Nanobody design against a nucleotidyltransferase domain-containing protein

The starting design is a nanobody that lays its CDR3 loop along a strand of the target, a nucleotidyltransferase domain-containing protein, while its framework and CDR2 rest against a nearby helix. All structures and binding effects here are computed predictions, not measurements.

Target sequence: MGAQRVVLFGSAARGNAGLSSDLDLLVVWDTPLDFLERTVEAYRRLQPRVALDLLVYTPAEMERLAGRPFIQRALEEGKVLYES

Starting nanobody: QVQLQESGGGVVGPGGSLRLACAFSGRNATSDSIAWFRQTPGEERDFVAAISSDSSQISYGDFVEGRFTITRDNAKNTVNLQMNFLKPEDTADYYCAAIRWGEYGRARFYWGQGTQVTVSS

Residues are numbered sequentially along each chain, without an antibody numbering scheme. In CDR3, Ala107 pairs backbone to backbone with target Leu54, Arg106 lies over target Asp53 and Leu55, and Arg108 forms salt bridges with target Asp22 and Asp53. The binder's Tyr104 hydrogen-bonds through its backbone to target Tyr57. Its Phe47, Trp101, Phe109 and Trp111 cover the target helix running from Phe35 to Arg44, and CDR2 meets target Leu36 and Glu37. Each round modifies the current lead, the best design up to that point.

Round 1. Relative to the starting design, serine in place of Ala107 makes the nanobody an equivalent predicted binder. The backbone pairing with target Leu54 survives, and the new hydroxyl adds a hydrogen bond to that residue's backbone. Burying a hydroxyl costs it contact with water, which may offset the added bond. The starting design remains the current lead.

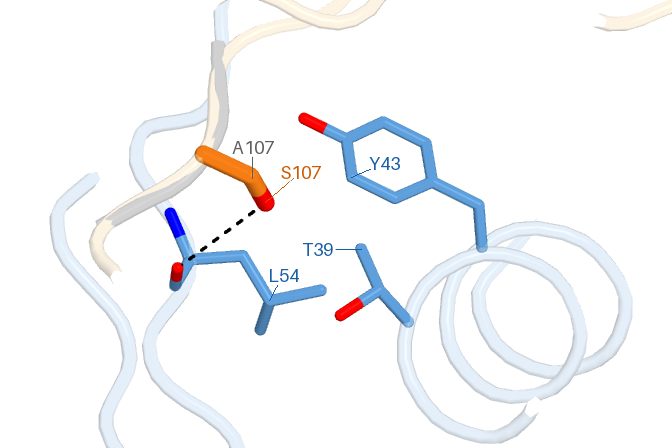
Serine in place of Ala107 near target Thr39, Tyr43 and Leu54, with the old side chain gray, the new one orange and target residues blue. Each close-up shows one of several predicted models, with close polar atoms joined by dashes; a bond that most other predictions lack is treated as absent in the text.

Round 2. Isoleucine in place of Arg106, with valine in place of Ala107, yields a binder expected to grip the target far less firmly than the current lead. The original residues cover target Asp53 and Leu55 and pair with target Leu54, but the variant has no reliable placement. Both new side chains branch close to the backbone and might crowd this pairing, though either could be responsible. Neither is kept.

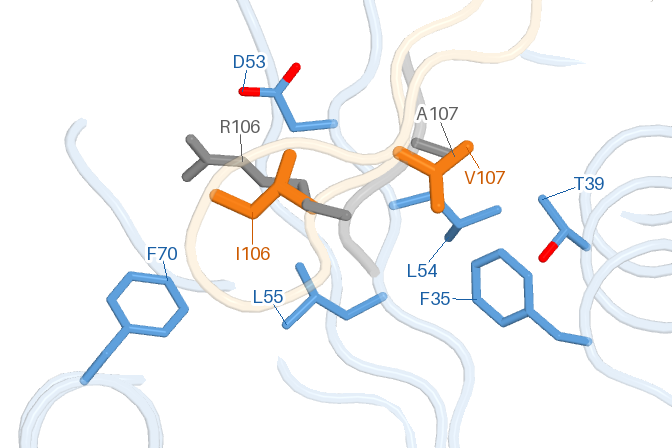
Isoleucine in place of Arg106 and valine in place of Ala107, with target Asp53, Leu54 and Leu55.

Round 3. With asparagine in place of Ser33 and phenylalanine in place of Arg106, predicted engagement is far worse than for the current lead. Ser33, in CDR1, only grazes target Leu36, whereas Arg106 sits directly on the target strand. A rigid ring may fit there less easily than a flexible chain, but no dependable complex emerges and the two effects cannot be separated. The pair is dropped.

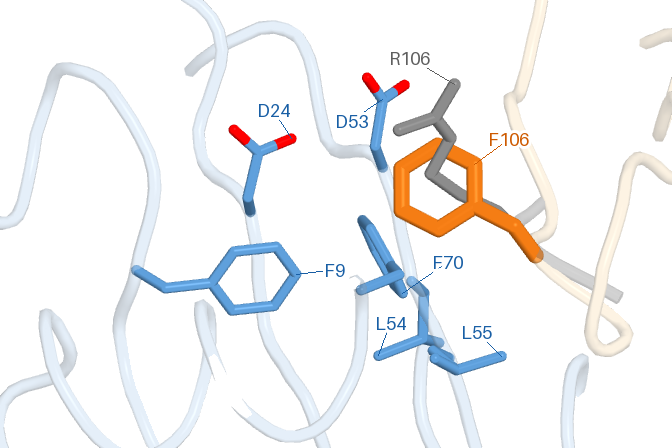
Phenylalanine in place of Arg106, with target Phe9, Asp53, Leu55 and Phe70.

Round 4. Introducing tryptophan in place of Arg106 and leucine in place of Arg108 sharply lowers predicted affinity. The modelled position on the target becomes uncertain. Plausibly the indole is too bulky, or the loss of the charge that pairs with target Asp22 and Asp53 is costly, or both. The current lead is unchanged.

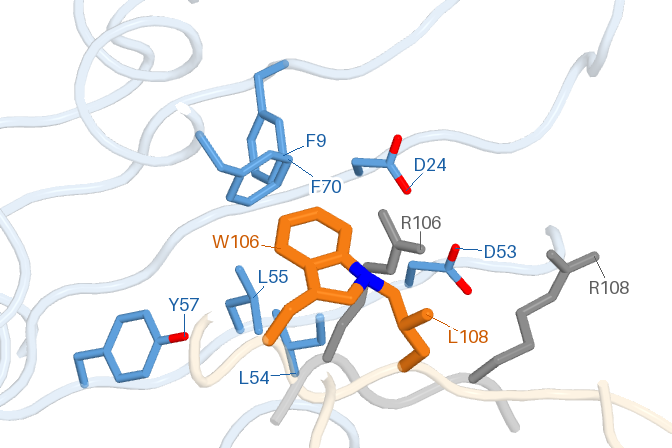
Tryptophan in place of Arg106 and leucine in place of Arg108, with target Phe9, Asp24, Asp53 and Leu55.

Round 5. Provided leucine is present in place of Arg106, the binder's hold is predicted to tighten. Leucine keeps the contacts with target Asp53 and Leu55 and adds Leu54, while the binder's Arg108 now also packs against target Asp53. A medium-sized nonpolar side chain, branched farther out than isoleucine, seems to suit this partly hydrophobic stretch of strand. This variant becomes the current lead.

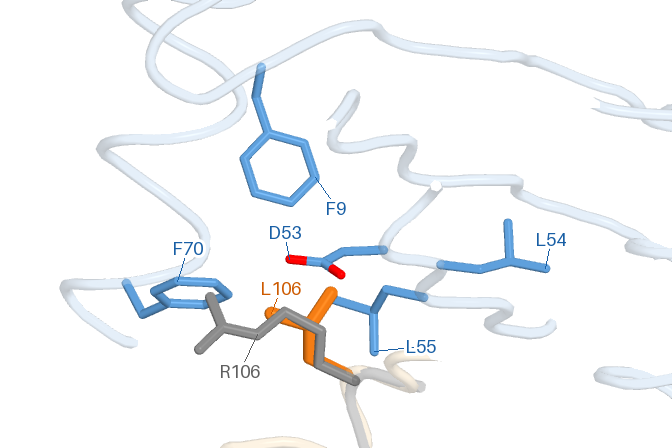
Leucine in place of Arg106, with target Asp53, Leu54 and Leu55.

Round 6. Methionine in place of Tyr104, together with tryptophan in place of Phe109, pushes predicted binding upward. Met104 retains the backbone bond to target Tyr57 and the contacts with target Arg68 and Phe70, and also reaches Leu65 and Ile71. Trp109 adds target Val40 to the Thr39 and Tyr43 that phenylalanine touches in the current lead. Elsewhere, the binder's Phe37 gains target Val40 and its Glu103 gains target Phe70. A flexible chain and a broader ring may each fill nonpolar space better, but the credit cannot be divided. Both substitutions are carried forward.

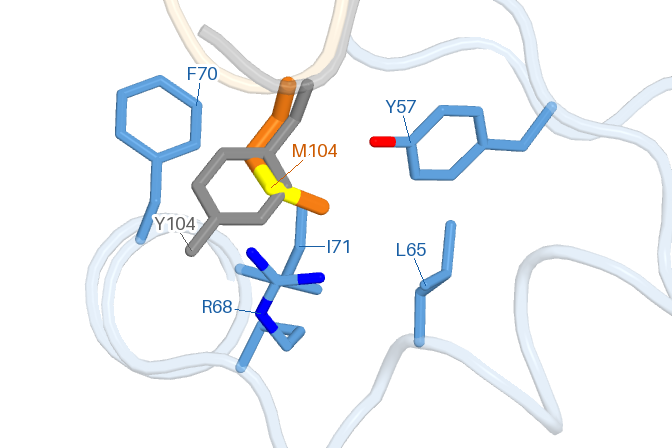
Methionine in place of Tyr104, with target Tyr57, Leu65, Arg68, Phe70 and Ile71.

Round 7. Relative to the current lead, asparagine in place of Ser52 and glutamate in place of Gly105 make the nanobody a much poorer predicted binder. Position 52 only brushes target Leu36 either way. Gly105 lies lightly against target Phe35, Leu54 and Leu55, whereas Glu105 skims target Tyr57 and Leu65 in a shifted complex. The binder's Phe37 loses target Val40 and Arg44, and its Arg45 loses a backbone bond to target Gln47. New bonds to target Arg49 and a contact with target Leu36 do not compensate. A charged side chain may not fit where glycine sits, although this is not tested alone. Both are discarded.

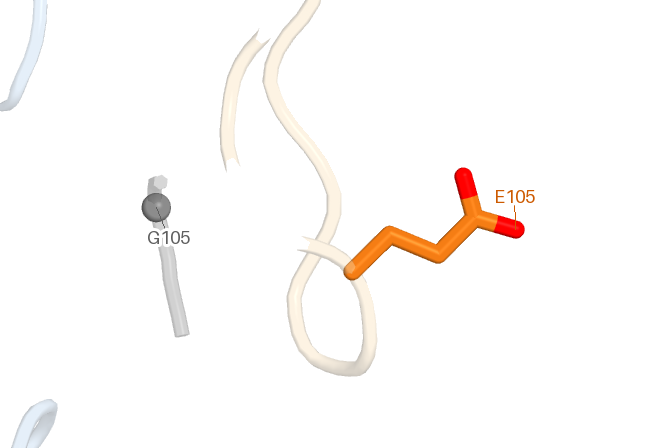
Glutamate in place of Gly105, with the old binder laid onto the new pose and no target residue close enough to be drawn.

Round 8. Threonine in place of Gln57 yields a binder expected to grip about as firmly as the current lead. This CDR2 position stays against target Leu36 and gains a hydrogen bond to target Asp34, while the binder's Ser33 settles onto target Leu36. The extra bond may merely replace one made with water. Gln57 stays.

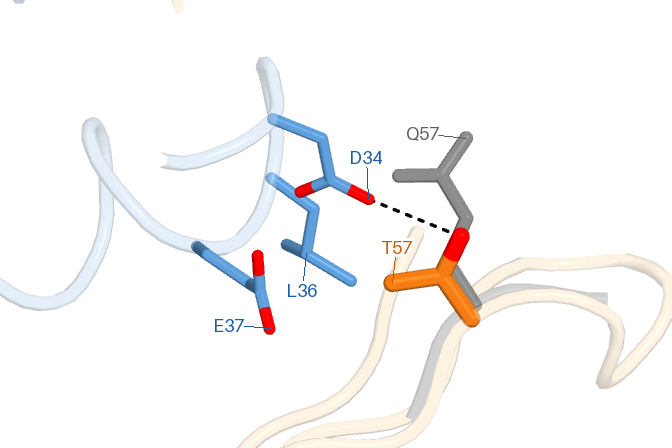
Threonine in place of Gln57, with target Asp34, Leu36 and Glu37.

Round 9. With serine in place of Gly105 and aspartate in place of Leu106, the target is predicted to be engaged far worse than by the current lead. No trustworthy arrangement is found. Aspartate would trade leucine's nonpolar contacts for a negative charge beside target Asp53, and serine would add bulk where glycine approaches the strand. Either could explain the loss, and neither is retained.

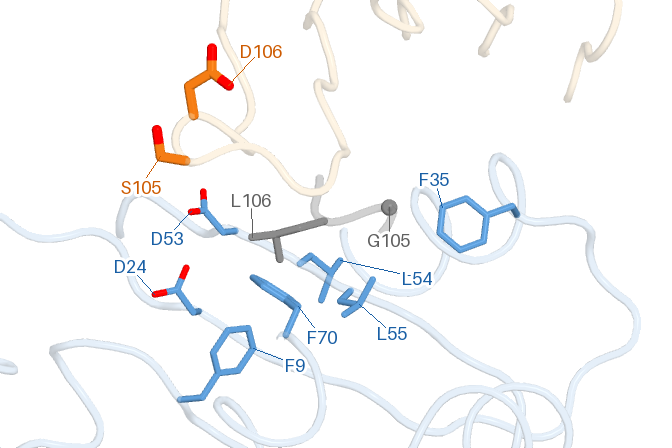
Aspartate in place of Leu106 and serine in place of Gly105, laid onto the earlier design's pose, with target Phe35, Asp53, Leu54 and Leu55.

Round 10. Introducing aspartate in place of Ser59 and tyrosine in place of Trp109 greatly lowers computed affinity. Again the binder cannot be placed with confidence. Ser59 rests on target Glu37, which would probably repel an aspartate, and tyrosine brings a smaller ring and a hydroxyl to target Thr39, Val40 and Tyr43. Their separate costs are unknown, and the current lead stands.

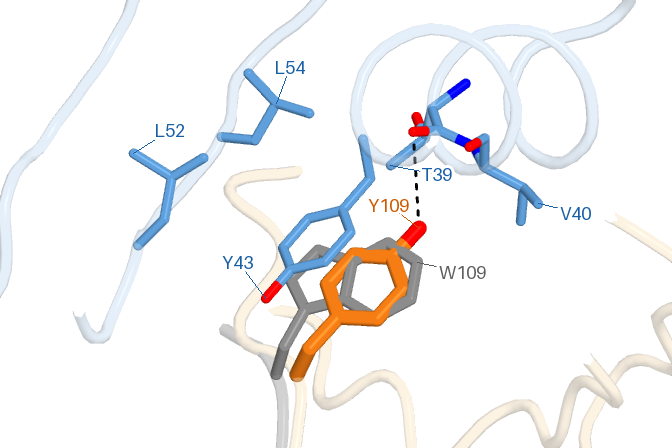
Tyrosine in place of Trp109, with target Thr39, Val40 and Tyr43.

Round 11. Provided phenylalanine is in place of Asp32 and serine in place of Ala107, the binder's hold is expected to tighten. Ser107 again adds a hydrogen bond to the backbone of target Leu54. Position 32, in CDR1, makes no lasting target contact before or after. The binder's Gln57 gains target Asp34, while its Phe37 loses target Tyr43. Serine alone is neutral in round 1, but on a different background, so the gain could come from either substitution or their combination, and the contacts do not settle it. The pair joins the current lead.

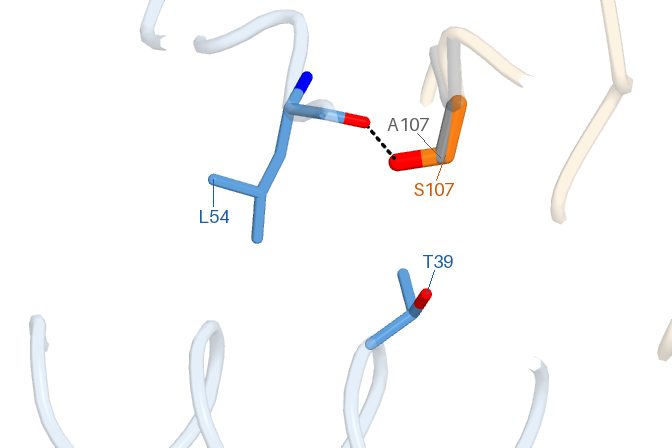
Serine in place of Ala107, with target Thr39 and Leu54.

Round 12. Methionine in place of Trp101, along with phenylalanine in place of Trp109, pushes predicted binding steeply downward. Position 101 keeps target Phe35 but loses Thr39, and position 109 keeps target Tyr43 while exchanging Val40 for Thr39. The binder's Gln57 and Glu103 lose target Asp34 and Phe70 respectively, although its Arg108 recovers the salt bridge to target Asp22. Shrinking both side chains probably leaves the helix poorly covered. Both tryptophans stay.

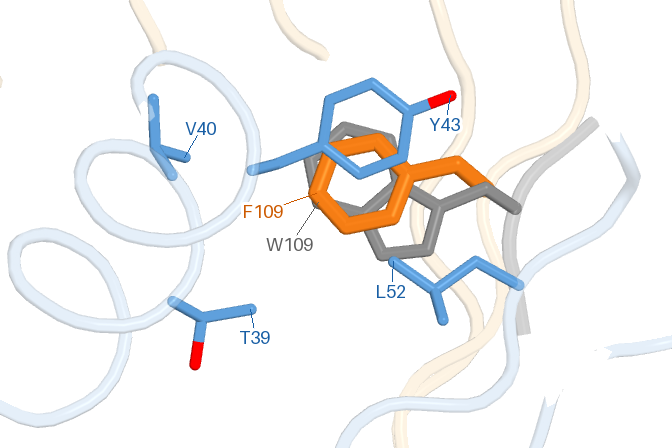
Phenylalanine in place of Trp109, with target Thr39, Val40 and Tyr43.

Round 13. Relative to the current lead, tyrosine in place of Ala50 makes the nanobody a far poorer predicted binder. Alanine just reaches target Leu36 and Val40, and with tyrosine no credible complex is obtained. The gap between CDR2 and the helix is probably too narrow for a ring, so Ala50 is kept.

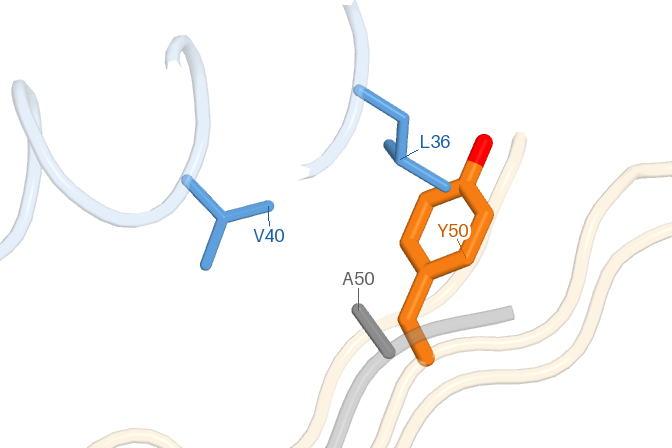
Tyrosine in place of Ala50, with target Leu36 and Val40.

Round 14. Leucine in place of Ser59 yields a binder expected to grip less firmly than the current lead. It keeps target Glu37 and adds Leu36, but the binder's Phe37 loses target Val40, and its Gln57 switches from packing against target Asp34 to hydrogen bonding with it. The larger side chain may disturb how the binder sits on the helix. Serine remains.

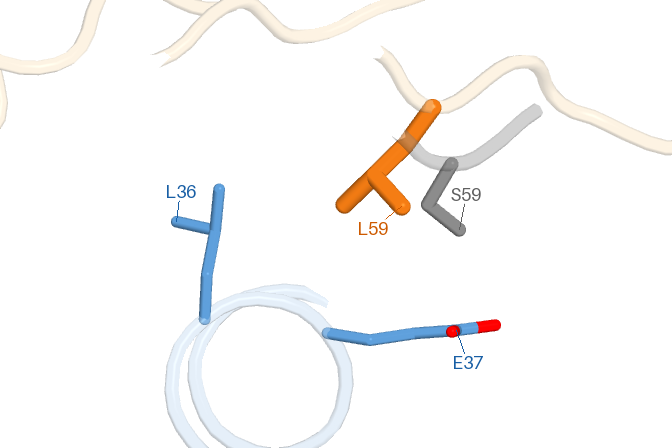
Leucine in place of Ser59, with target Leu36 and Glu37.

Round 15. With valine in place of Ala50 and phenylalanine in place of Ser59, modelled engagement is far worse than for the current lead. Val50 presses more fully on target Leu36 and Val40, Phe59 touches target Leu36 as well as Glu37, and the binder's Gln57 makes the same switch as in round 14. The added contact may amount to crowding, consistent with the single substitutions at both positions. Neither is adopted.

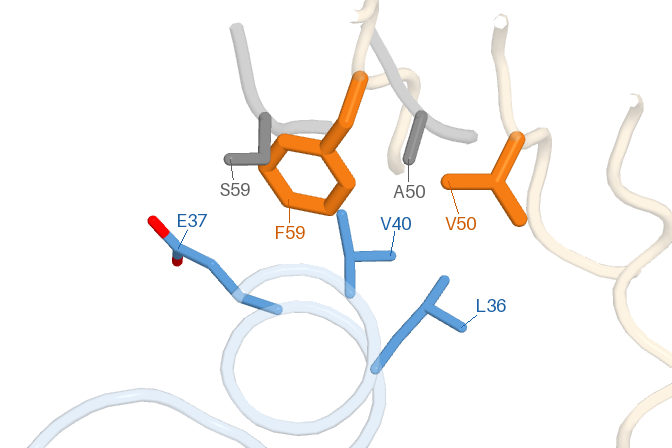
Phenylalanine in place of Ser59 and valine in place of Ala50, with target Leu36, Glu37 and Val40.

Round 16. Introducing tyrosine in place of Ser33 and arginine in place of Ser59 strongly lowers predicted affinity. Tyr33 lies against target Leu36, which serine only grazes, and Arg59 forms salt bridges with target Asp34 and Glu37. However, the binder's Gln57 loses both target Asp34 and Leu36. The larger residues may displace it, and exposed salt bridges often contribute little. The pair is not kept.

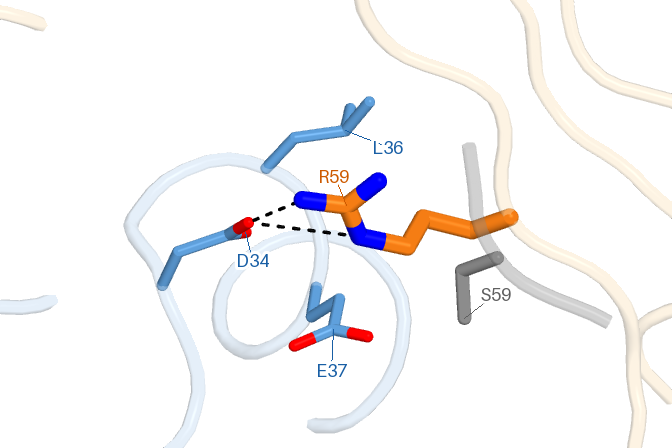
Arginine in place of Ser59, with target Asp34, Leu36 and Glu37.

The best design overall comes from round 11 and carries Phe32, Met104, Leu106, Ser107 and Trp109. It is predicted to bind far better than the starting design, with a confidently modelled interface.

Final nanobody: QVQLQESGGGVVGPGGSLRLACAFSGRNATSFSIAWFRQTPGEERDFVAAISSDSSQISYGDFVEGRFTITRDNAKNTVNLQMNFLKPEDTADYYCAAIRWGEMGLSRWYWGQGTQVTVSS

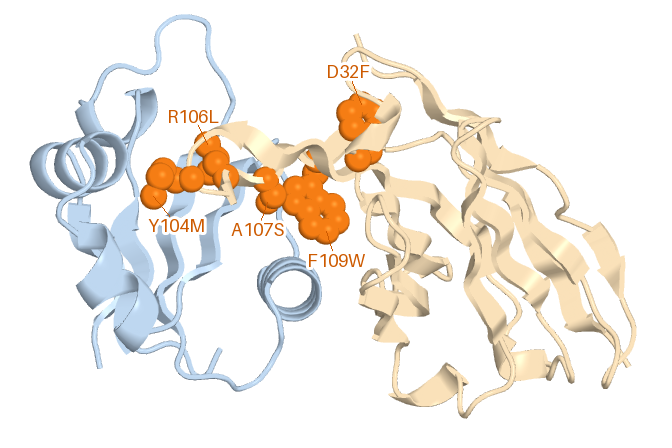
The whole final complex, with the target pale blue, the binder pale orange and side chains that differ from the start as orange spheres.

The predictions favor a CDR3 that pairs with the target strand and presents well-fitted nonpolar side chains around it. Binder position 107 bonds to target Leu54 and accepts alanine or serine. Leucine at 106 is the one improvement traced to a single substitution, and Arg108 supplies a positive charge for target Asp53. The favored combination also has flexible Met104 among target Leu65, Phe70 and Ile71, with large aromatics at 101, 109 and 111 covering the helix. Framework Phe37 and Phe47 meet target Val40 and Arg44, and the binder's Asp46 pairs with that arginine.

The predictions disfavor added bulk facing target Leu36, Glu37 and Val40, where the binder's small Ala50 and Ser59 do best, although position 57 accepts glutamine or threonine. Replacing the binder's Ser33 or Gly105, shrinking its Trp101 or Trp109, and putting isoleucine, an aromatic or an acid at 106 also look unfavorable, though that evidence comes only from paired substitutions.